Substitutions in a nanobody against the bacterial protease Prp

The target is the ribosomal-processing cysteine protease Prp.

Target sequence: MIRIATNGLTACQITGHAGYAPKGSDIVCAAVTGIWIGLGFSLEAHSDCLIDVKEIDDGYTMTISHPDASSDLLMKAFITSVSVIADSYPKHIKVITS

Starting nanobody, numbered sequentially along the chain: QVKLEESGGGSVQTGGSLRLTCAASGRSISRFVMGWFRQAPGKEREFVSGINKDGSTTGYADSVKGRFTISRDNAKNTVDLQMNSLKPEDTAIYYCAASVFFDVNFADIPYAYWGQGTQVTVSS

All structures and binding effects described here come from computation, not from experiment.

Trial 1 introduces F32Y and S99N, and the nanobody's predicted association with the target deteriorates sharply. In the starting design, which is the current lead, Phe32 of CDR1 rests against the target's Glu44, and Ser99 of CDR3 grazes its Phe41. Both substitutions add bulk beside the same target helix. The variant finds no reliable binding pose, and either change could be responsible.

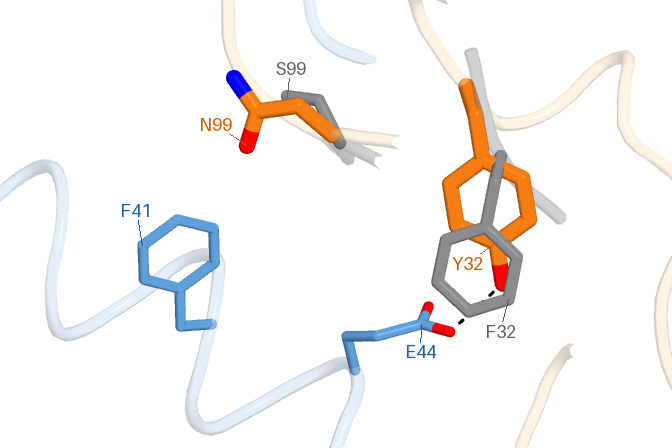
F32Y and S99N near target Phe41 and Glu44, with old side chains gray, new ones orange and target residues blue. Only one of the repeated predictions is pictured each time, with dashes for its possible hydrogen bonds; some don't hold up in repeat predictions, and the text doesn't count them.

In trial 2, S99Y is predicted to make the nanobody far less sticky toward the target. A large aromatic ring replaces the small serine next to the target's Phe41, and no dependable pose emerges. Since this is the only change, position 99 probably has little spare room, even though serine makes so little contact.

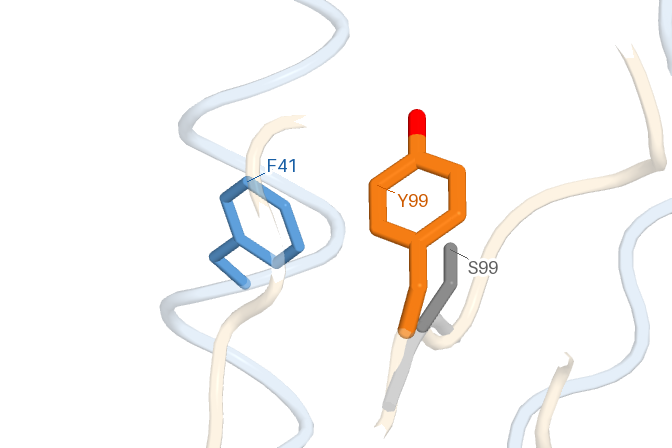
S99Y beside target Phe41.

Trial 3 tests R31V, which greatly weakens predicted affinity. Arg31 in CDR1 hydrogen-bonds to the backbone of Cys49 in a target loop. Valine's short, nonpolar side chain cannot make that bond, and the complex no longer settles into a clear arrangement, suggesting that the arginine helps anchor CDR1.

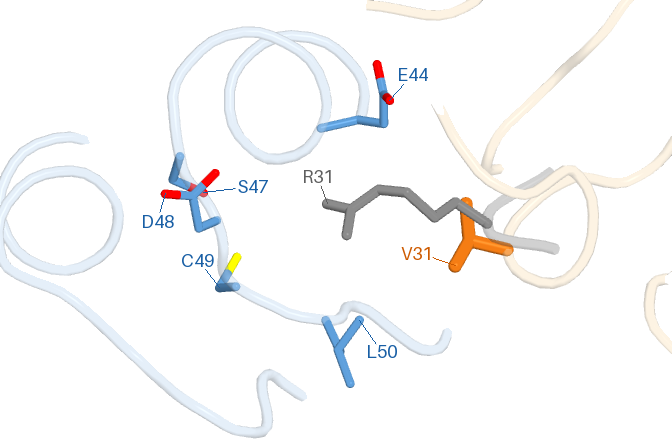
R31V with target Glu44, Ser47, Asp48, Cys49 and Leu50.

In trial 4, the F102E variant outperforms the current lead in predicted binding. Phe102 in CDR3 only brushes the target's Val53, Glu55 and Tyr60. Glu102 packs against target Lys54 and forms backbone-to-backbone hydrogen bonds with Val53 and Glu55, as paired strands do. The nanobody's Phe101 also gains packing on Tyr60, and its Asp103 on Glu55. Removing the ring may let the loop lie closer along the target strand, outweighing any repulsion from the target's nearby Asp52. F102E is carried forward.

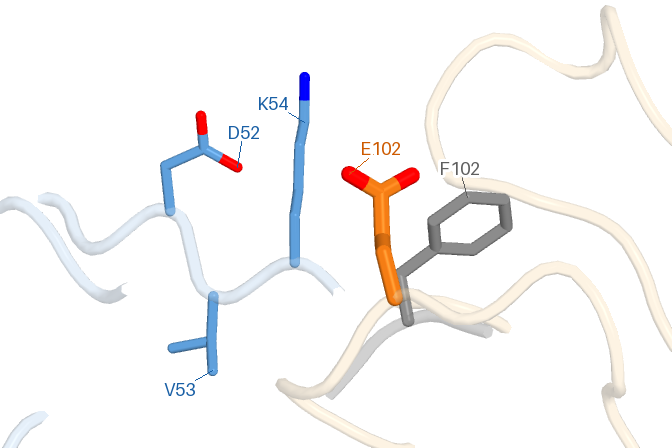
F102E alongside target Asp52, Val53 and Lys54.

If V100T is introduced, as in trial 5, the nanobody is expected to be a much looser partner. Val100 in CDR3 nestles among the target's Gly40, Phe41, Glu44 and Ile51, where helix meets strand. Threonine has nearly the same shape but trades a methyl group for a hydroxyl, which is probably costly to bury there. No convincing pose results.

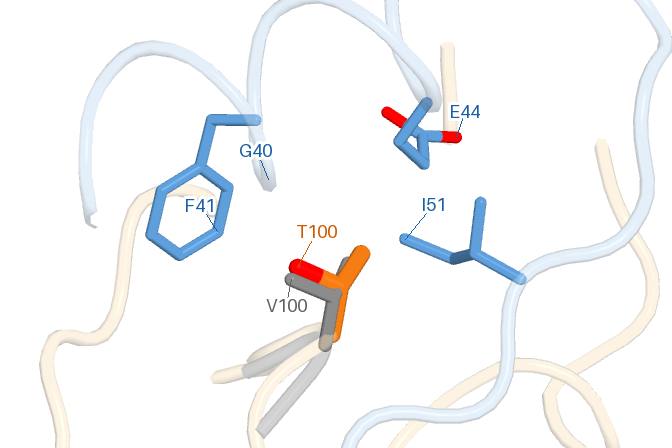
V100T among target Gly40, Phe41, Glu44 and Ile51.

Trial 6 combines V100I and P110F, and modelled binding moves steeply downward. Like Val100, CDR3's Pro110 sits on the target helix, in its case on Ile37 and Phe41. Both replacements are hydrophobic but larger, so crowding is plausible. With the pose unresolved, their effects cannot be separated.

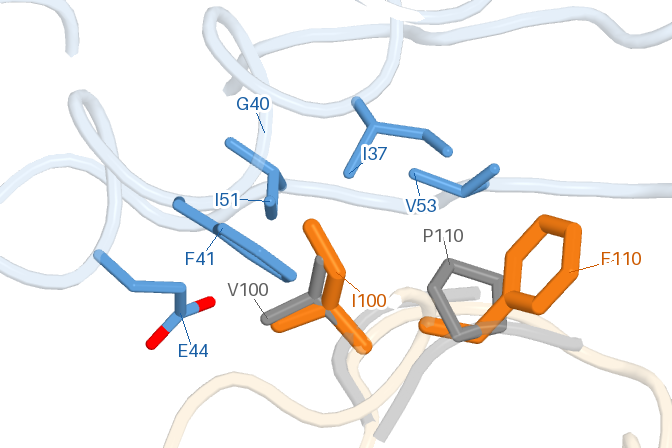
V100I and P110F with target Ile37, Gly40, Phe41, Glu44, Ile51 and Val53.

With F32G and I109T in trial 7, predicted association falls off severely. Glycine removes the ring that lies against the target's Glu44 and makes CDR1 more flexible. Threonine puts a polar group in CDR3 where Ile109 skims the target's Tyr60. The lost ring is a reasonable suspect, but the variant has no well-defined pose and neither change is tested alone.

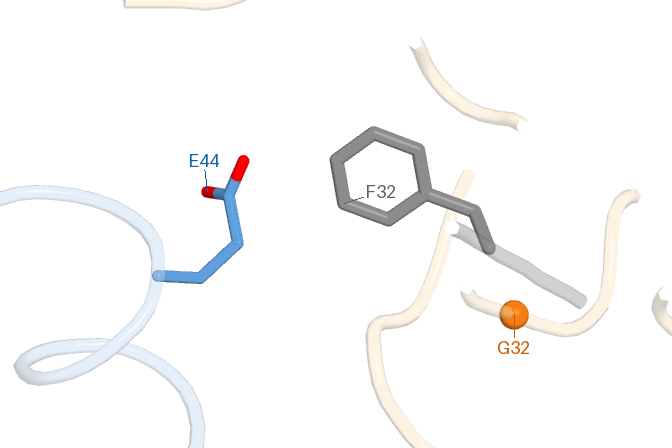
F32G next to target Glu44.

In trial 8, P110I leaves the nanobody less sticky in the model. Isoleucine keeps proline's packing on the target's Ile37 but loses that on Phe41. The nanobody's Phe101 also slips away from target Gly40 and Tyr60. Proline's compact, rigid ring may therefore shape CDR3 as well as supply contact.

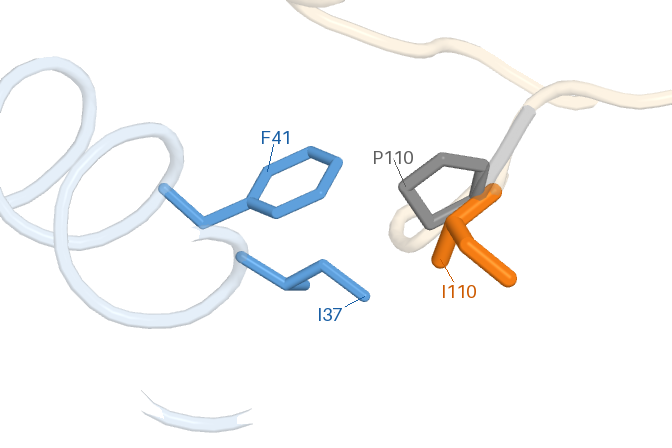
P110I against target Ile37 and Phe41.

Trial 9 pairs S28P with V104R and improves predicted affinity. Position 28 in CDR1 has no lasting target contact as either serine or proline. In CDR3, Val104 hardly reaches the target's Glu55, whereas Arg104 packs against it, forms a salt bridge with it and hydrogen-bonds to it through the nanobody backbone. A positive charge suits this acidic stretch, although proline could also contribute by stiffening CDR1. Both substitutions join the current lead.

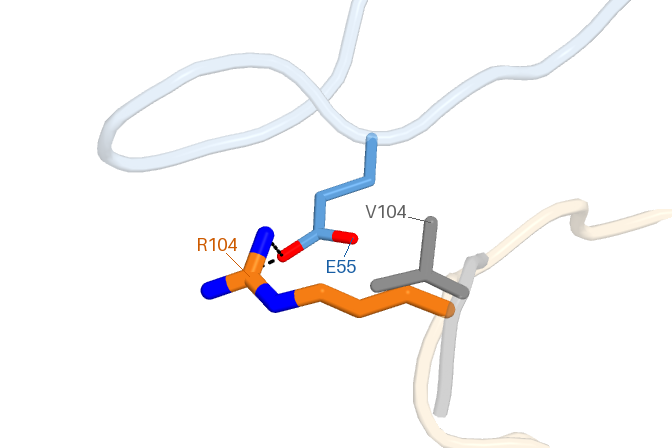
V104R beside target Glu55.

In trial 10, the variant with S99V and E102W falls far short of the current lead in predicted binding. Valine adds a branched side chain near the target's Phe41, while tryptophan puts a bulky ring where Glu102 lies along target residues Val53 to Glu55. No trustworthy pose appears, and either substitution might obstruct the fit.

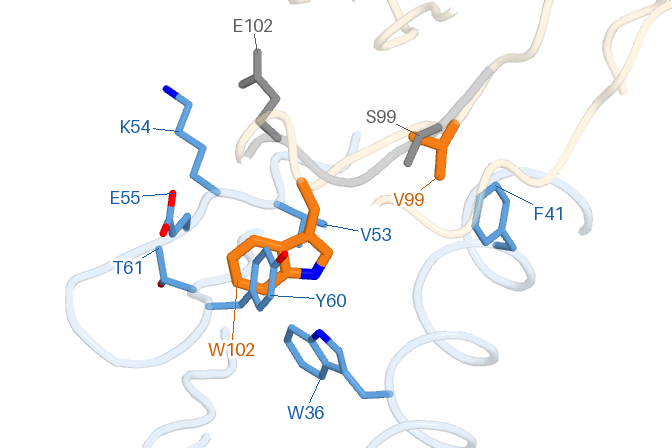
E102W and S99V, laid onto the earlier design's pose, with target Trp36, Phe41, Val53, Lys54, Glu55, Tyr60 and Thr61.

Given I109A and Y113R in trial 11, the nanobody is predicted to be a tighter partner. Both CDR3 positions lose contact. Ala109 gives up isoleucine's light touch on the target's Tyr60. Tyr113 packs on target Phe41 and Glu44 and hydrogen-bonds to the latter, while Arg113 merely grazes Phe41 and Ala45. Elsewhere, the nanobody's Arg104 moves its salt bridge from target Glu55 to Asp57 and gains packing on Ile56, while its Asp103 stops packing on Glu55. These contacts do not clearly explain the gain, though added positive charge may suit the acidic surface. Both substitutions are kept.

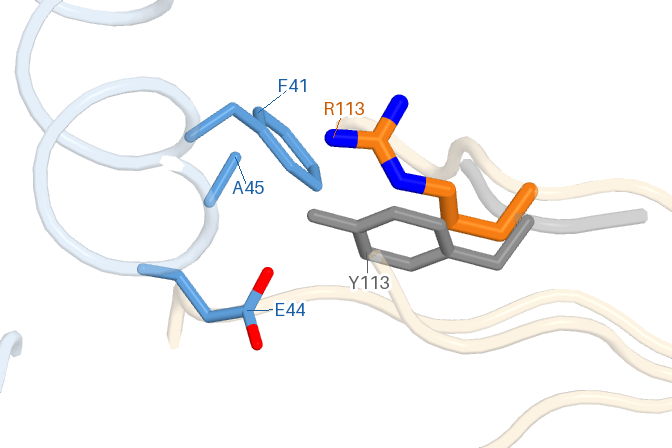
Y113R near target Phe41, Glu44 and Ala45.

Trial 12 brings E102Y and D103G, and computed binding drops a long way. Tyr102 keeps the backbone pairing with the target's Glu55 but loses that with Val53, along with the packing on Lys54. Gly103 forfeits aspartate's hydrogen bond and packing with target Tyr60. The nanobody's Arg104 also lets go of Ile56 and Asp57, and its Pro110 of Phe41. Removing acidic residues near target acids might look helpful, but here it seems to cost CDR3 its fit.

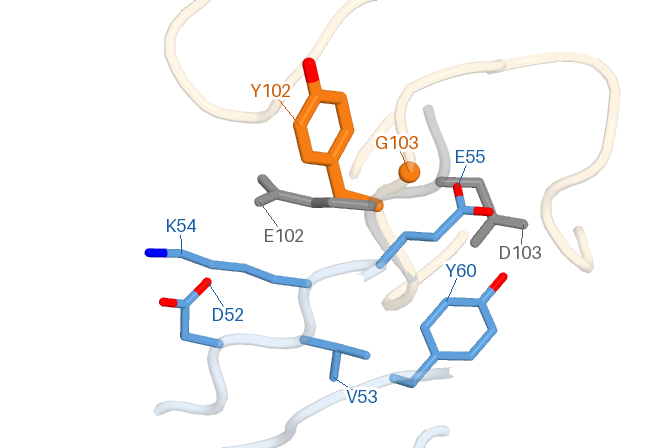
E102Y and D103G with target Asp52, Val53, Lys54, Glu55 and Tyr60.

With E102Y and R104A in trial 13, modelled association deteriorates greatly. Tyr102 only skims the target, without strand pairing. Ala104 retains the backbone hydrogen bond to target Glu55 but lacks arginine's packing and its salt bridge to Asp57. The nanobody's Arg31 also loses its bond to Cys49. New links from nanobody Val2 and Arg113 to the target's Glu44 apparently cannot compensate.

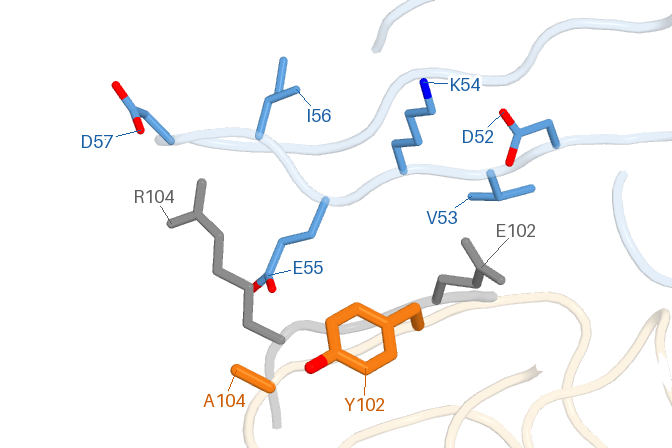
E102Y and R104A along target residues Asp52 to Asp57.

In trial 14, F32Y and E102Y render the nanobody much less sticky in the prediction. Tyr32 keeps the packing on the target's Glu44 and adds a hydrogen bond, but the nanobody's Arg27 loses its salt bridge to that residue. Tyr102 again fails to pair with the strand. Despite some new contacts elsewhere, nanobody Arg31 and Lys53 lose their bonds to the backbone of target Cys49 and Ile51. Tyr102 is a recurring suspect, though it never appears alone.

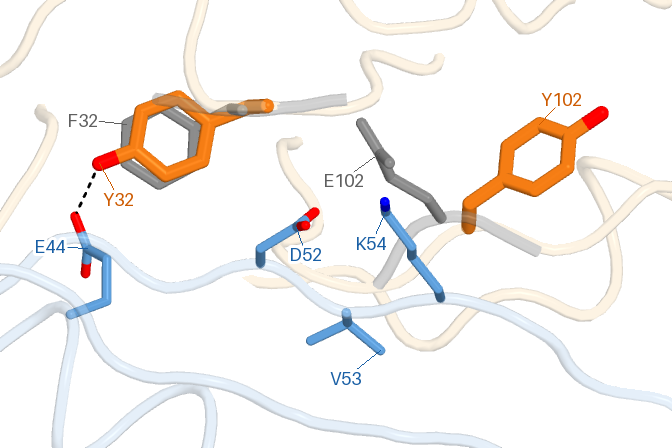
E102Y and F32Y with target Glu44, Asp52, Val53 and Lys54.

Trial 15 applies R27N and R31I to CDR1, heavily weakening predicted affinity. Arg27 forms salt bridges with the target's Glu44 and Asp48 and hydrogen-bonds to the backbone of Glu44 and Ser47. The shorter, neutral Asn27 bonds only to Glu44. Ile31 gives up the bond to target Cys49 for glancing contacts, and the nanobody's Glu102 loses its pairing with Val53. This acidic region, with its accessible backbone, appears to favor long, positively charged hydrogen-bond donors.

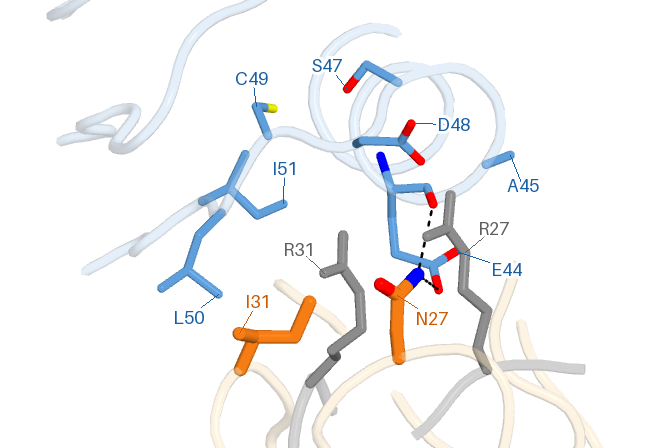
R27N and R31I near target Glu44, Ala45 and the stretch from Ser47 to Ile51.

In trial 16, the variant carrying R31E and R104Y underperforms the current lead in computed binding. Glu31 packs on the target's Leu50 instead of bonding to Cys49. The nanobody's Arg27 takes over that bond but loses its salt bridges. Tyr104 preserves the contacts with target Glu55 and Ile56, yet replaces the Asp57 salt bridge with a hydrogen bond to that residue's backbone. Both changes remove positive charge facing an acidic surface, which may explain the decline.

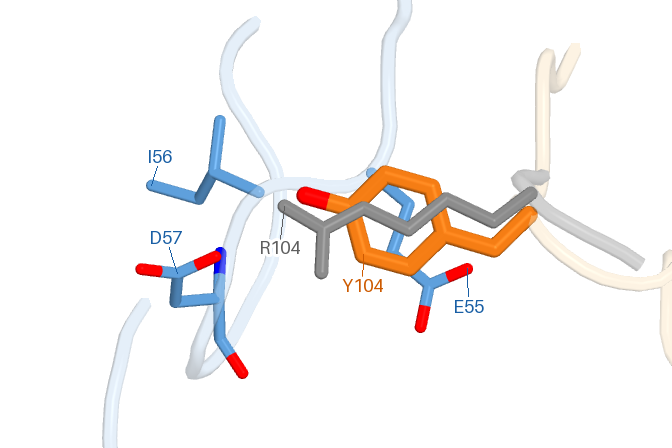
R104Y beside target Glu55, Ile56 and Asp57.

If V100Y and P110L are built in, as in trial 17, the target is expected to find the nanobody a far looser partner. Both enlarge compact residues that flank the target's Phe41, and no credible pose is found. Crowding at the helix is again plausible, though it cannot be pinned on either substitution.

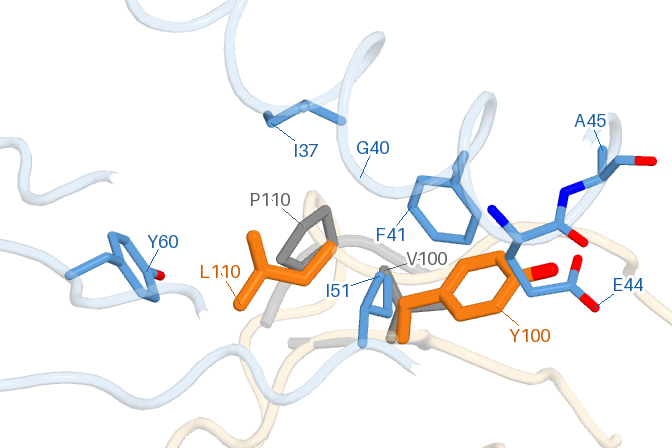
V100Y and P110L, laid onto the earlier design's pose, with target Ile37, Gly40, Phe41, Glu44, Ala45, Ile51 and Tyr60.

Trial 18 tests V100T on the current lead, and predicted binding moves downward. Thr100 still packs on the target's Phe41, Glu44 and Ile51 but loses Gly40. The pose survives and the penalty is smaller than in trial 5, perhaps because the substitutions adopted since then steady the complex. Both trials suggest that this site prefers valine's methyl to a hydroxyl.

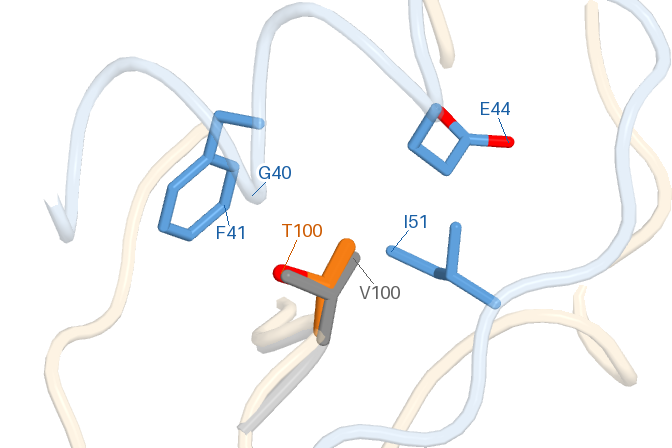
V100T with target Gly40, Phe41, Glu44 and Ile51.

The best design overall is the one from trial 11, carrying S28P, F102E, V104R, I109A and Y113R. Its interface is confidently modelled, and it is predicted to bind far better than the starting nanobody.

Final sequence: QVKLEESGGGSVQTGGSLRLTCAASGRPISRFVMGWFRQAPGKEREFVSGINKDGSTTGYADSVKGRFTISRDNAKNTVDLQMNSLKPEDTAIYYCAASVFEDRNFADAPYARWGQGTQVTVSS

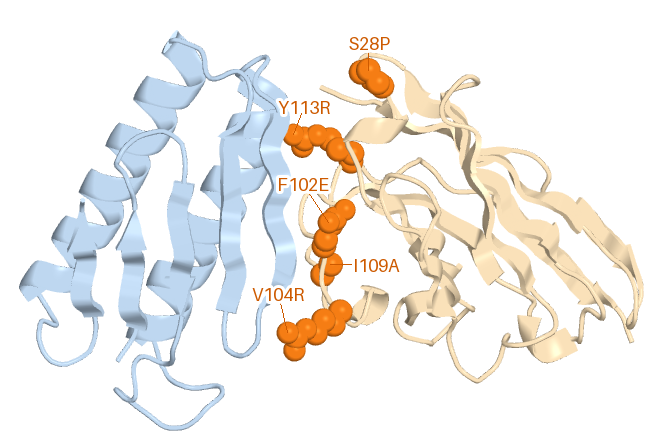
The whole final complex, with the target pale blue, the nanobody pale orange and side chains that differ from the start as orange spheres.

Against this target, the predictions favor a closely fitted hydrophobic center. Nanobody Val100 and Pro110 supply compact, nonpolar side chains against the helix around the target's Phe41. Phe101, never varied here, spreads its ring across target Trp36, Ile37, Gly40, Phe41, Val53 and Tyr60, and Ala112 adds packing on Phe41.

Around that center, the predictions favor bonds to the target's backbone and acidic side chains. In the nanobody, that means arginines at 27 and 31 for the region from Glu44 to Cys49, Phe32 against Glu44, and Lys53 of CDR2 reaching the backbone of Ile51. Along the target strand, it means glutamate at 102 with its backbone pairing, Asp103 bonding to Tyr60, and arginine at 104 reaching Asp57. Positions 109 and 113 can give up direct contact, at least together.

The predictions disfavor larger residues at nanobody positions 99, 100 and 110, a hydroxyl at 100, aromatic rings at 102, and loss of the arginines at 27, 31 and 104. Several of these cautions rest on paired substitutions, so they are less certain than those drawn from single changes.